Varying a minibinder against the exodeoxyribonuclease VII small subunit

The target is the exodeoxyribonuclease VII small subunit from Synechococcales.

Target sequence: MADSKPKRKAKAAGGNASPEPQWLQEVELLSYRDAQTALELTLAHLQSSELEVEEMAGLYRRAEAYANRCERVLETVEQEVIEWSA

Starting binder sequence: LPKIEPVYEKVKAKVEEAAKKSKSMEELQKAGAEIYKEHNAANARIAELVAKEKDPLKHTALVVEYTKGLVYLLELYKIYMKGLAELLAAQ

Predicted complex (target, then binder):
């Protein structure tokens, strides 16, 4: 079930990638556990009842970066689990 | 092993319906506050299983499922925020 996951695009295209903000570059270096924790915290903020729409958009972009990081690591882990189970 | 995707699909349908039916930001915000509880409860049950599971392969599969649940929750928020934006543009 990958439909909800494939919306994001990998930023692995060399040479043609746009410059990324520093905070996005830092997300790419996070361990799985740190990215998962950041995603959990950011989702908790999104669920708070007192956000303006503009604040929600900013938090969503950060959560998306953390989620993309988690998904990249999970793709490797899921493939390894499948191979071990075969 | 529990799977979060069926819960996500059910909740997604509810979020999409709320986004279509709501006539104001306040109405959609009320609907959103209740809809995510079902998804969050399902993912919390998976987290409880993660905490108890001692078999390494099953533990890893549960961690993967929990993280899928977090990513799915973010997709639900995307749908919800799109609904809010459409209401803002209409008003």
């Amino acid at each position: 079930m990958a439909d909800s996951k494939p919306k994001r695009k990998a930023k692995a295209a060399g040479g043609n990638a746009s410059p990324e903000p520093q905070w996005l570059q830092e997300v790419e270096l996070l361990s799985y556990r740190d990215a998962q924790t950041a995603l959990e915290l950011t989702l908790a903020h999104l669920q708070s009842s007192e956000l303006e729409v503009e604040e929600m958009a900013g938090l969503y972009r950060r959560a998306e970066a953390y989620a993309n990081r988690c998904e990249r690591v999970l793709e490797t882990v899921e493939q390894e689990v499948i191979e071990w189970s075969a | 092993l529990p799977k979060i995707e069926p819960v996500y699909e059910k909740v997604k349908a509810k979020v999409e319906e709320a986004a279509k039916k709501s006539k104001s930001m306040e109405e959609l915000q009320k609907a959103g506050a209740e809809i995510y509880k079902e998804h969050n409860a399902a993912n919390a049950r998976i987290a409880e299983l993660v905490a108890k599971e001692k078999d390494p392969l099953k533990h890893t599969a549960l961690v993967v499922e929990y993280t899928k649940g977090l990513v799915y929750l973010l997709e639900l928020y995307k749908i919800y925020m799109k609904g809010l934006a459409e209401l803002l543009a209409a008003q």

Every structure and every effect on binding described here comes from computational prediction of the complex, not from measurement.

What do V71I, K78Y and L84Y do together in the binder's third helix?

Prediction: Binding is essentially unchanged in the model. Binder positions 71 and 78 still meet target E71 and Y60, respectively, while the larger Y84 reaches target V53 as well as M56. Only improvements are carried forward, so the starting design remains the parent sequence, the best so far and the basis for the next trial.

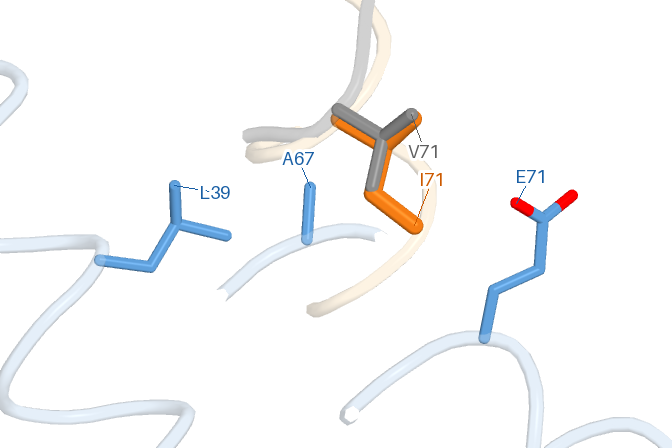
V71I near target L39, A67 and E71, with the old side chain gray, the new one orange and target residues blue. Throughout, dashed lines are the polar contacts of just the one model drawn; some don't hold up in repeat predictions, and the text doesn't count them.

What if V71I is paired with L74N, one turn along the helix?

Prediction: The pair is predicted to be damaging. Binder L74 lies against target L43, Y60, A63 and E64, whereas asparagine reaches only A63 and A67. Binder I71 keeps target E71 and adds C70. Since V71I was tolerated in other company, the likelier cause is a small polar amide in a largely hydrophobic pocket.

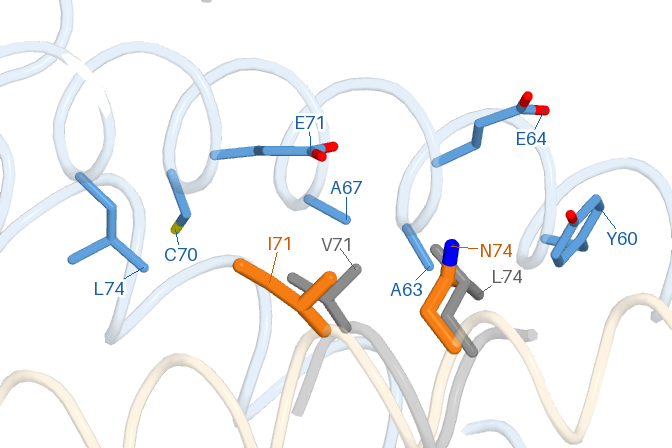
L74N and V71I, with target Y60, A63, A67, C70 and E71.

How does L70M fare in the middle of helix 3?

Prediction: This mutation is predicted to be tolerated. Methionine loses leucine's contact with target E40, and binder V64 and T67 shed some packing. It still covers target L39 and L43, which may be the main job of a hydrophobic side chain here.

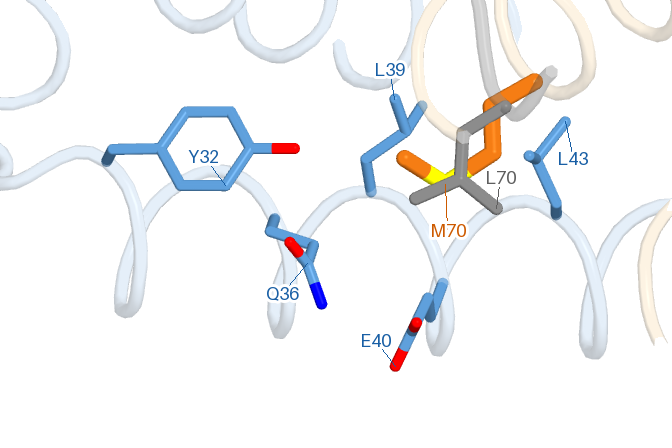
L70M beside target L39, E40 and L43.

Does E75S, which removes a negative charge from helix 3, matter?

Prediction: Predicted binding is about the same. Neither glutamate nor serine makes a lasting contact with the target, so there is apparently little to gain or lose.

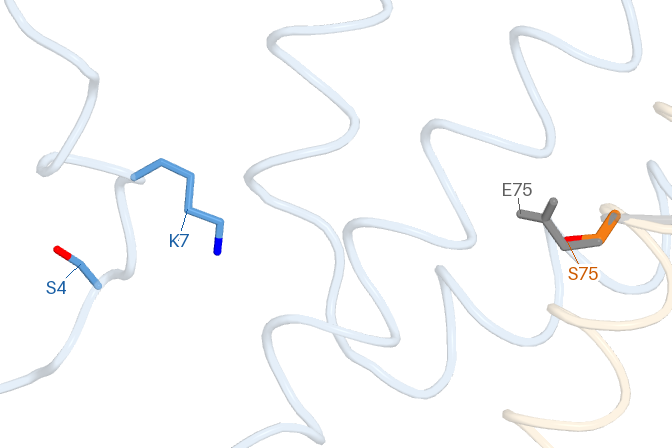
E75S, shown with target S4 and K7.

What happens when L74W and L88F put aromatic rings on helix 3?

Prediction: Together they are predicted to be tolerated. Binder W74 keeps leucine's partners, adds target L46 and A67, and hydrogen bonds to target E64. F88 loses a glancing contact with target V53, and other contacts come and go. The pocket seems to have room for a large ring without rewarding it in this combination.

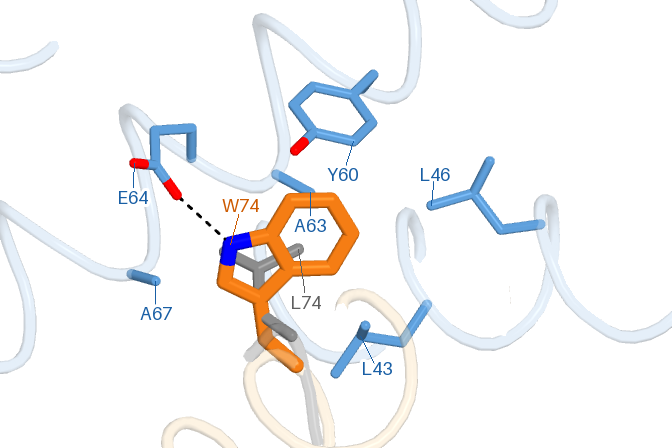
L74W among target L43, L46, Y60, A63, E64 and A67.

What about N40H in helix 2 with A85T in helix 3?

Prediction: The pair leaves predicted binding largely unchanged. Histidine, which like asparagine can donate or accept a hydrogen bond, preserves the one to target Q47. Binder position 85 has no stable partner on the target either way.

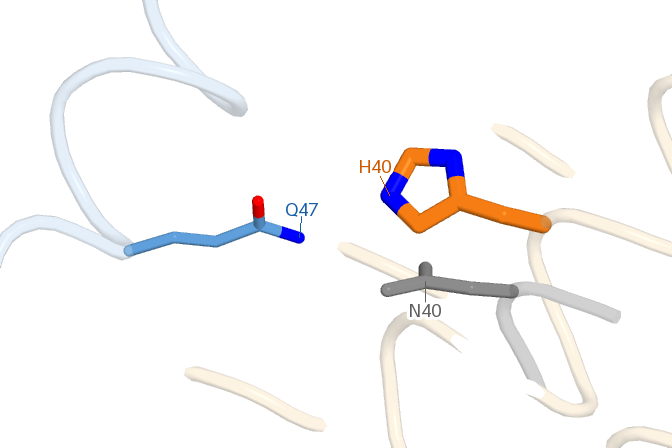
N40H next to target Q47.

How does helix 3 respond to M81Q?

Prediction: Glutamine is predicted to be tolerated. It gives up methionine's contact with target A57 but stays against M56 and Y60, perhaps because it is nearly as long. Elsewhere, binder Y36 and Y77 gain interactions with target Q47.

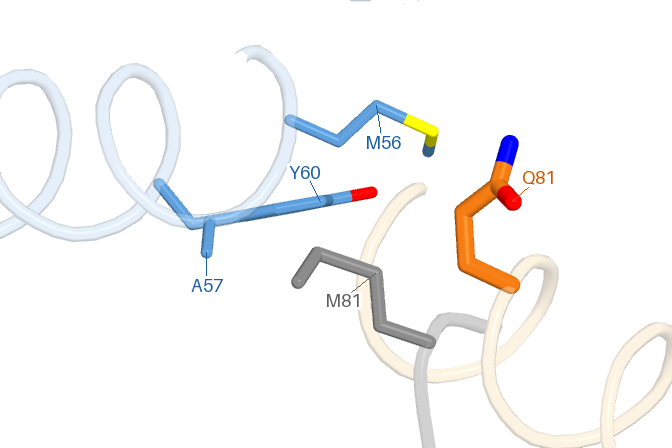
M81Q with target M56, A57 and Y60.

What comes of combining Y8S in helix 1 with L74F?

Prediction: Predicted binding is roughly unchanged. Binder position 8 does not engage the target before or after. F74 retains leucine's contacts and adds target A67, consistent with a pocket that accepts several large hydrophobic side chains.

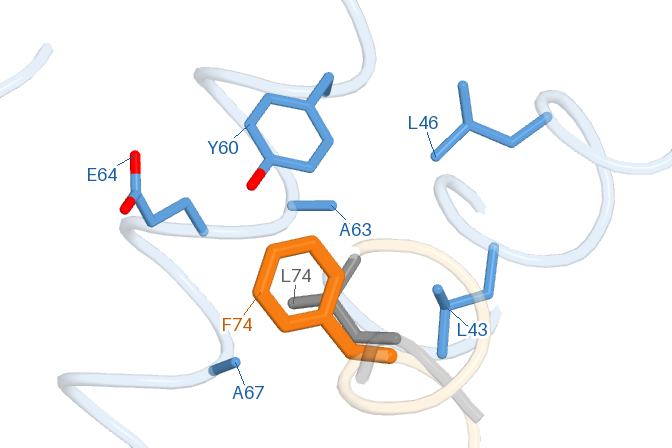
L74F among target L43, Y60, A63, E64 and A67.

Does E5I in helix 1 make a difference?

Prediction: The swap is predicted to be tolerated. It trades a charge for a hydrophobic group, but neither side chain holds a consistent contact with the target.

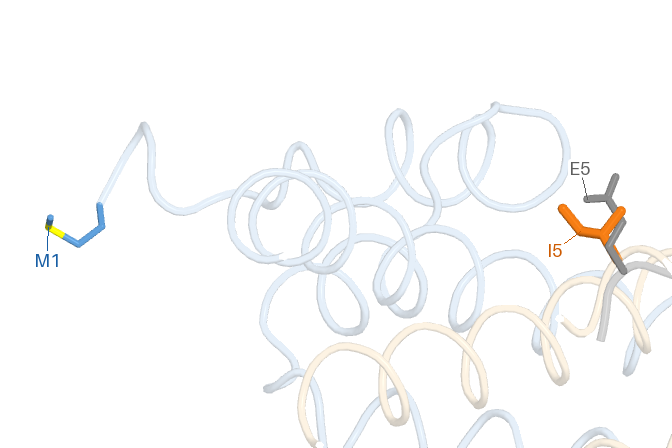
E5I, shown with target M1.

What does L88K do near the end of helix 3?

Prediction: It leaves predicted binding about where it was. Leucine only grazes target V53, and lysine only brushes E52, V53 and E54. Its positive charge suits this acidic patch in principle, but no salt bridge forms in this model.

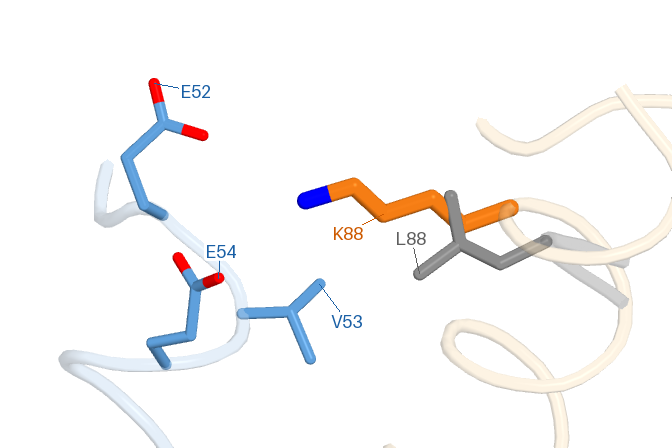
L88K near target E52, V53 and E54.

How do the neighboring mutations V71H and Y72N fare?

Prediction: They are predicted to be tolerated. Binder H71 keeps valine's contact with target E71 and adds A67, while position 72 stays out of the interface. Binder V64 and T67 lose some packing with no evident net cost.

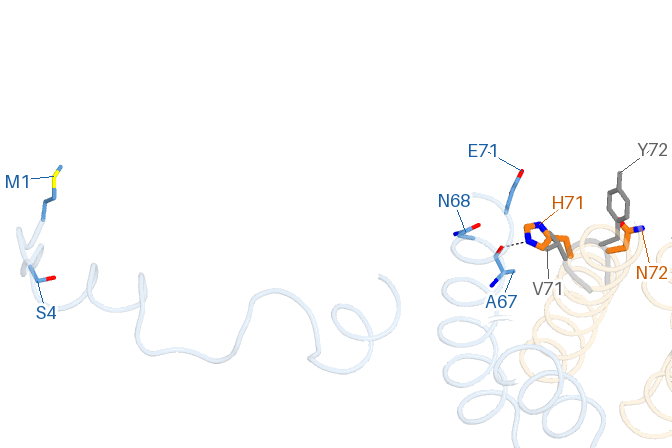
V71H and Y72N, with target A67, N68 and E71.

What is the effect of V63F, earlier in helix 3?

Prediction: Predicted binding is reduced. Valine rests against target Y32, and phenylalanine touches both Y32 and Q36, so the contacts alone do not explain the loss. The ring may be too bulky for this spot. The parent sequence is still the starting design.

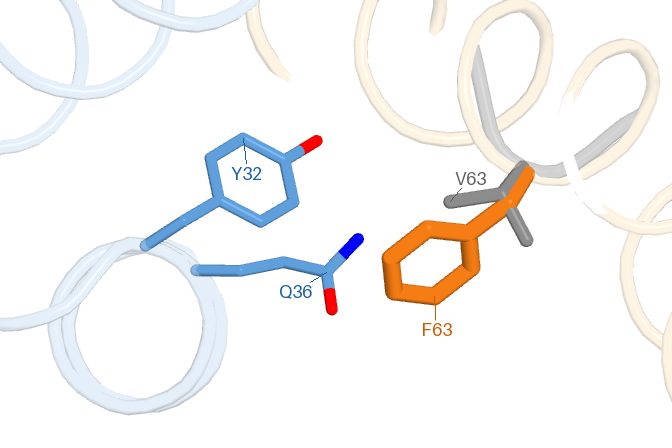
V63F beside target Y32 and Q36.

What happens with M25V and Q29R in helix 2, plus T60F in helix 3?

Prediction: Predicted binding is improved, and all three mutations enter the parent sequence. Where binder T60 touched target V81, F60 lies across target L74, V77 and E78, a helical surface with hydrophobic partners for a ring. Binder Q29 had no steady partner, but the longer R29 hydrogen bonds to the backbone of target L51 in a loop. V25 drops a faint contact with target V53, and binder V64 and T67 lose some packing. F60 and R29 are both plausible contributors, but the trial cannot separate the three mutations.

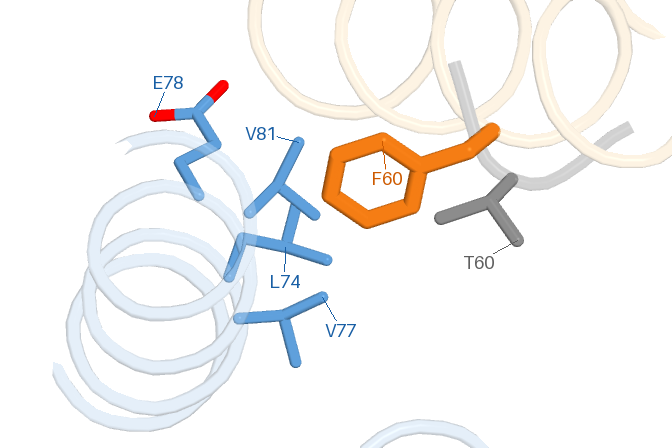
T60F with target L74, V77, E78 and V81.

On this parent sequence, what do Y36H in helix 2 and L88K do?

Prediction: The pair is predicted to be advantageous, and both are kept. Binder Y36 touches target Q47 in this background, and histidine lets go of it. K88 trades leucine's contact with target V53 for salt bridges to E52 and E54. Charge pairing is an appealing explanation, but L88K alone was neutral earlier, so any benefit may depend on Y36H or the mutations already adopted.

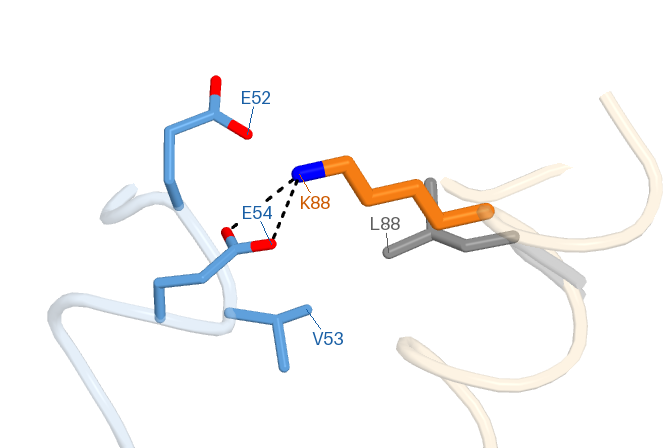
L88K alongside target E52, V53 and E54.

What if V64A and M81T shorten two side chains on helix 3?

Prediction: This combination is predicted to be damaging and is set aside. Binder A64 loses valine's contact with target E78 and only skims target L74. T81 hydrogen bonds to target Y60 but no longer reaches M56 or A57. The bond from binder N40 to target Q47 also disappears. These losses probably outweigh the new polar contacts, including a salt bridge from binder K78 to target E64, though neither mutation can be blamed alone.

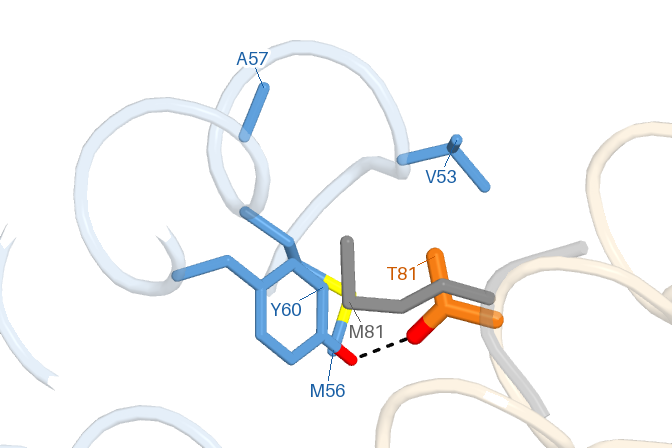
M81T near target M56, A57 and Y60.

How does Y77I in helix 3 play out?

Prediction: Predicted binding is improved, so I77 joins the parent sequence. Isoleucine keeps tyrosine's contacts with target L46 and Q47 but gives up M56. Binder L73 now reaches target Q47, while binder M81 loses target A57. A compact side chain may let the helices settle together better, although the contacts offer no clear reason.

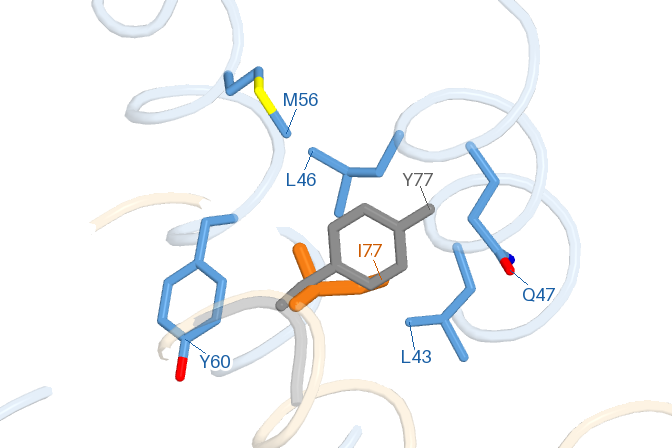
Y77I among target L43, L46, Q47, M56 and Y60.

What does L84R do farther along the same helix?

Prediction: Arginine is predicted to be tolerated, and the parent sequence keeps leucine. R84 holds on to target V53, loses M56 and hydrogen bonds to the backbone of target L51. Binder R29 loses its own bond to that backbone, so one arginine seems to stand in for the other.

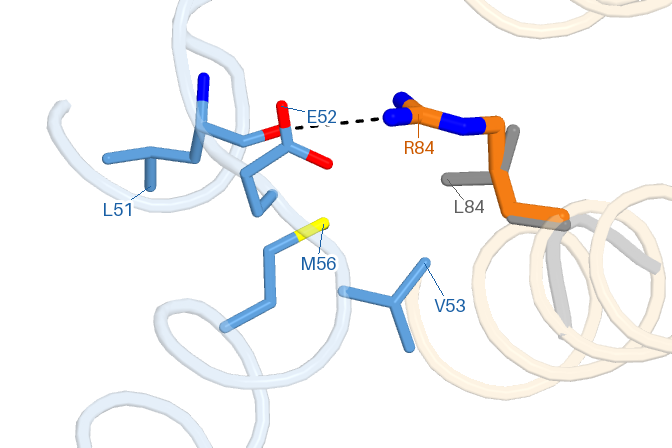
L84R with target L51, E52, V53 and M56.

What follows from making Y66H, L70V and I77L together?

Prediction: Predicted binding is reduced, and none is kept. Binder Y66 lies against target Q36 and E40 and hydrogen bonds to E40, while histidine hardly reaches either. V70 retains target L39 but loses E40 and L43. L77 has the same partners as isoleucine, which points to the shorter side chains at 66 and 70 without isolating either.

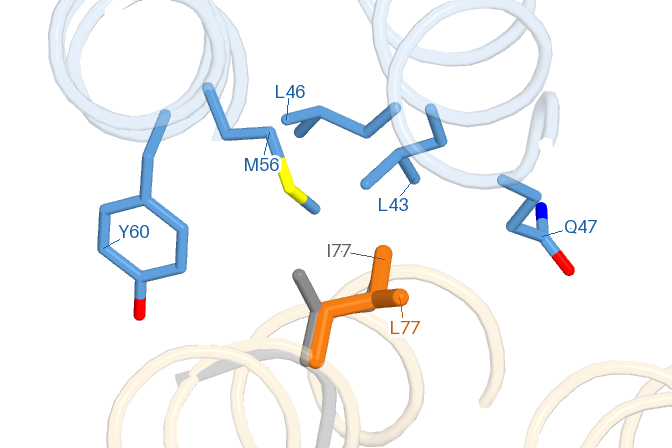
I77L beside target L43, L46 and Q47.

The best design overall comes from the Y77I trial and carries M25V, Q29R, Y36H, T60F, Y77I and L88K. Its predicted binding is greatly improved over the start, and its interface is modelled with confidence.

Final binder sequence: LPKIEPVYEKVKAKVEEAAKKSKSVEELRKAGAEIHKEHNAANARIAELVAKEKDPLKHFALVVEYTKGLVYLLELIKIYMKGLAELKAAQ

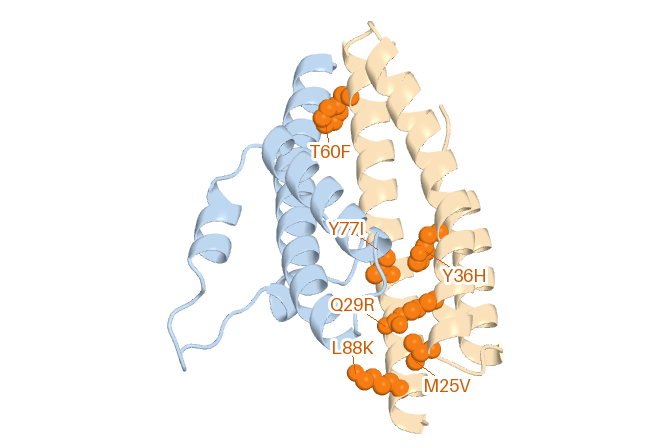
The final complex, with the target pale blue, the binder pale orange and side chains that differ from the start as orange spheres.

For this target, the predictions favor a long binder helix with a mostly hydrophobic face. At its center, binder L70, L73, L74 and I77 cover target L39, L43, L46 and Y60. Position 70 accepts leucine or methionine, 74 accepts leucine or an aromatic ring, and 77 does better with isoleucine than tyrosine. Binder Y80, M81 and L84 cover target M56, while binder Y66, T67 and N40 hydrogen bond to target E40, Y32 and Q47, respectively.

At the edges, the favored combinations place binder F60 against target L74 and V77, R29 at the backbone of target L51, and K88 by target E52 and E54, though each was adopted alongside other mutations. The predictions argue against phenylalanine at binder position 63 and, less directly, against a small polar residue at 74 or shortening the pairs at 64 and 81 or at 66 and 70.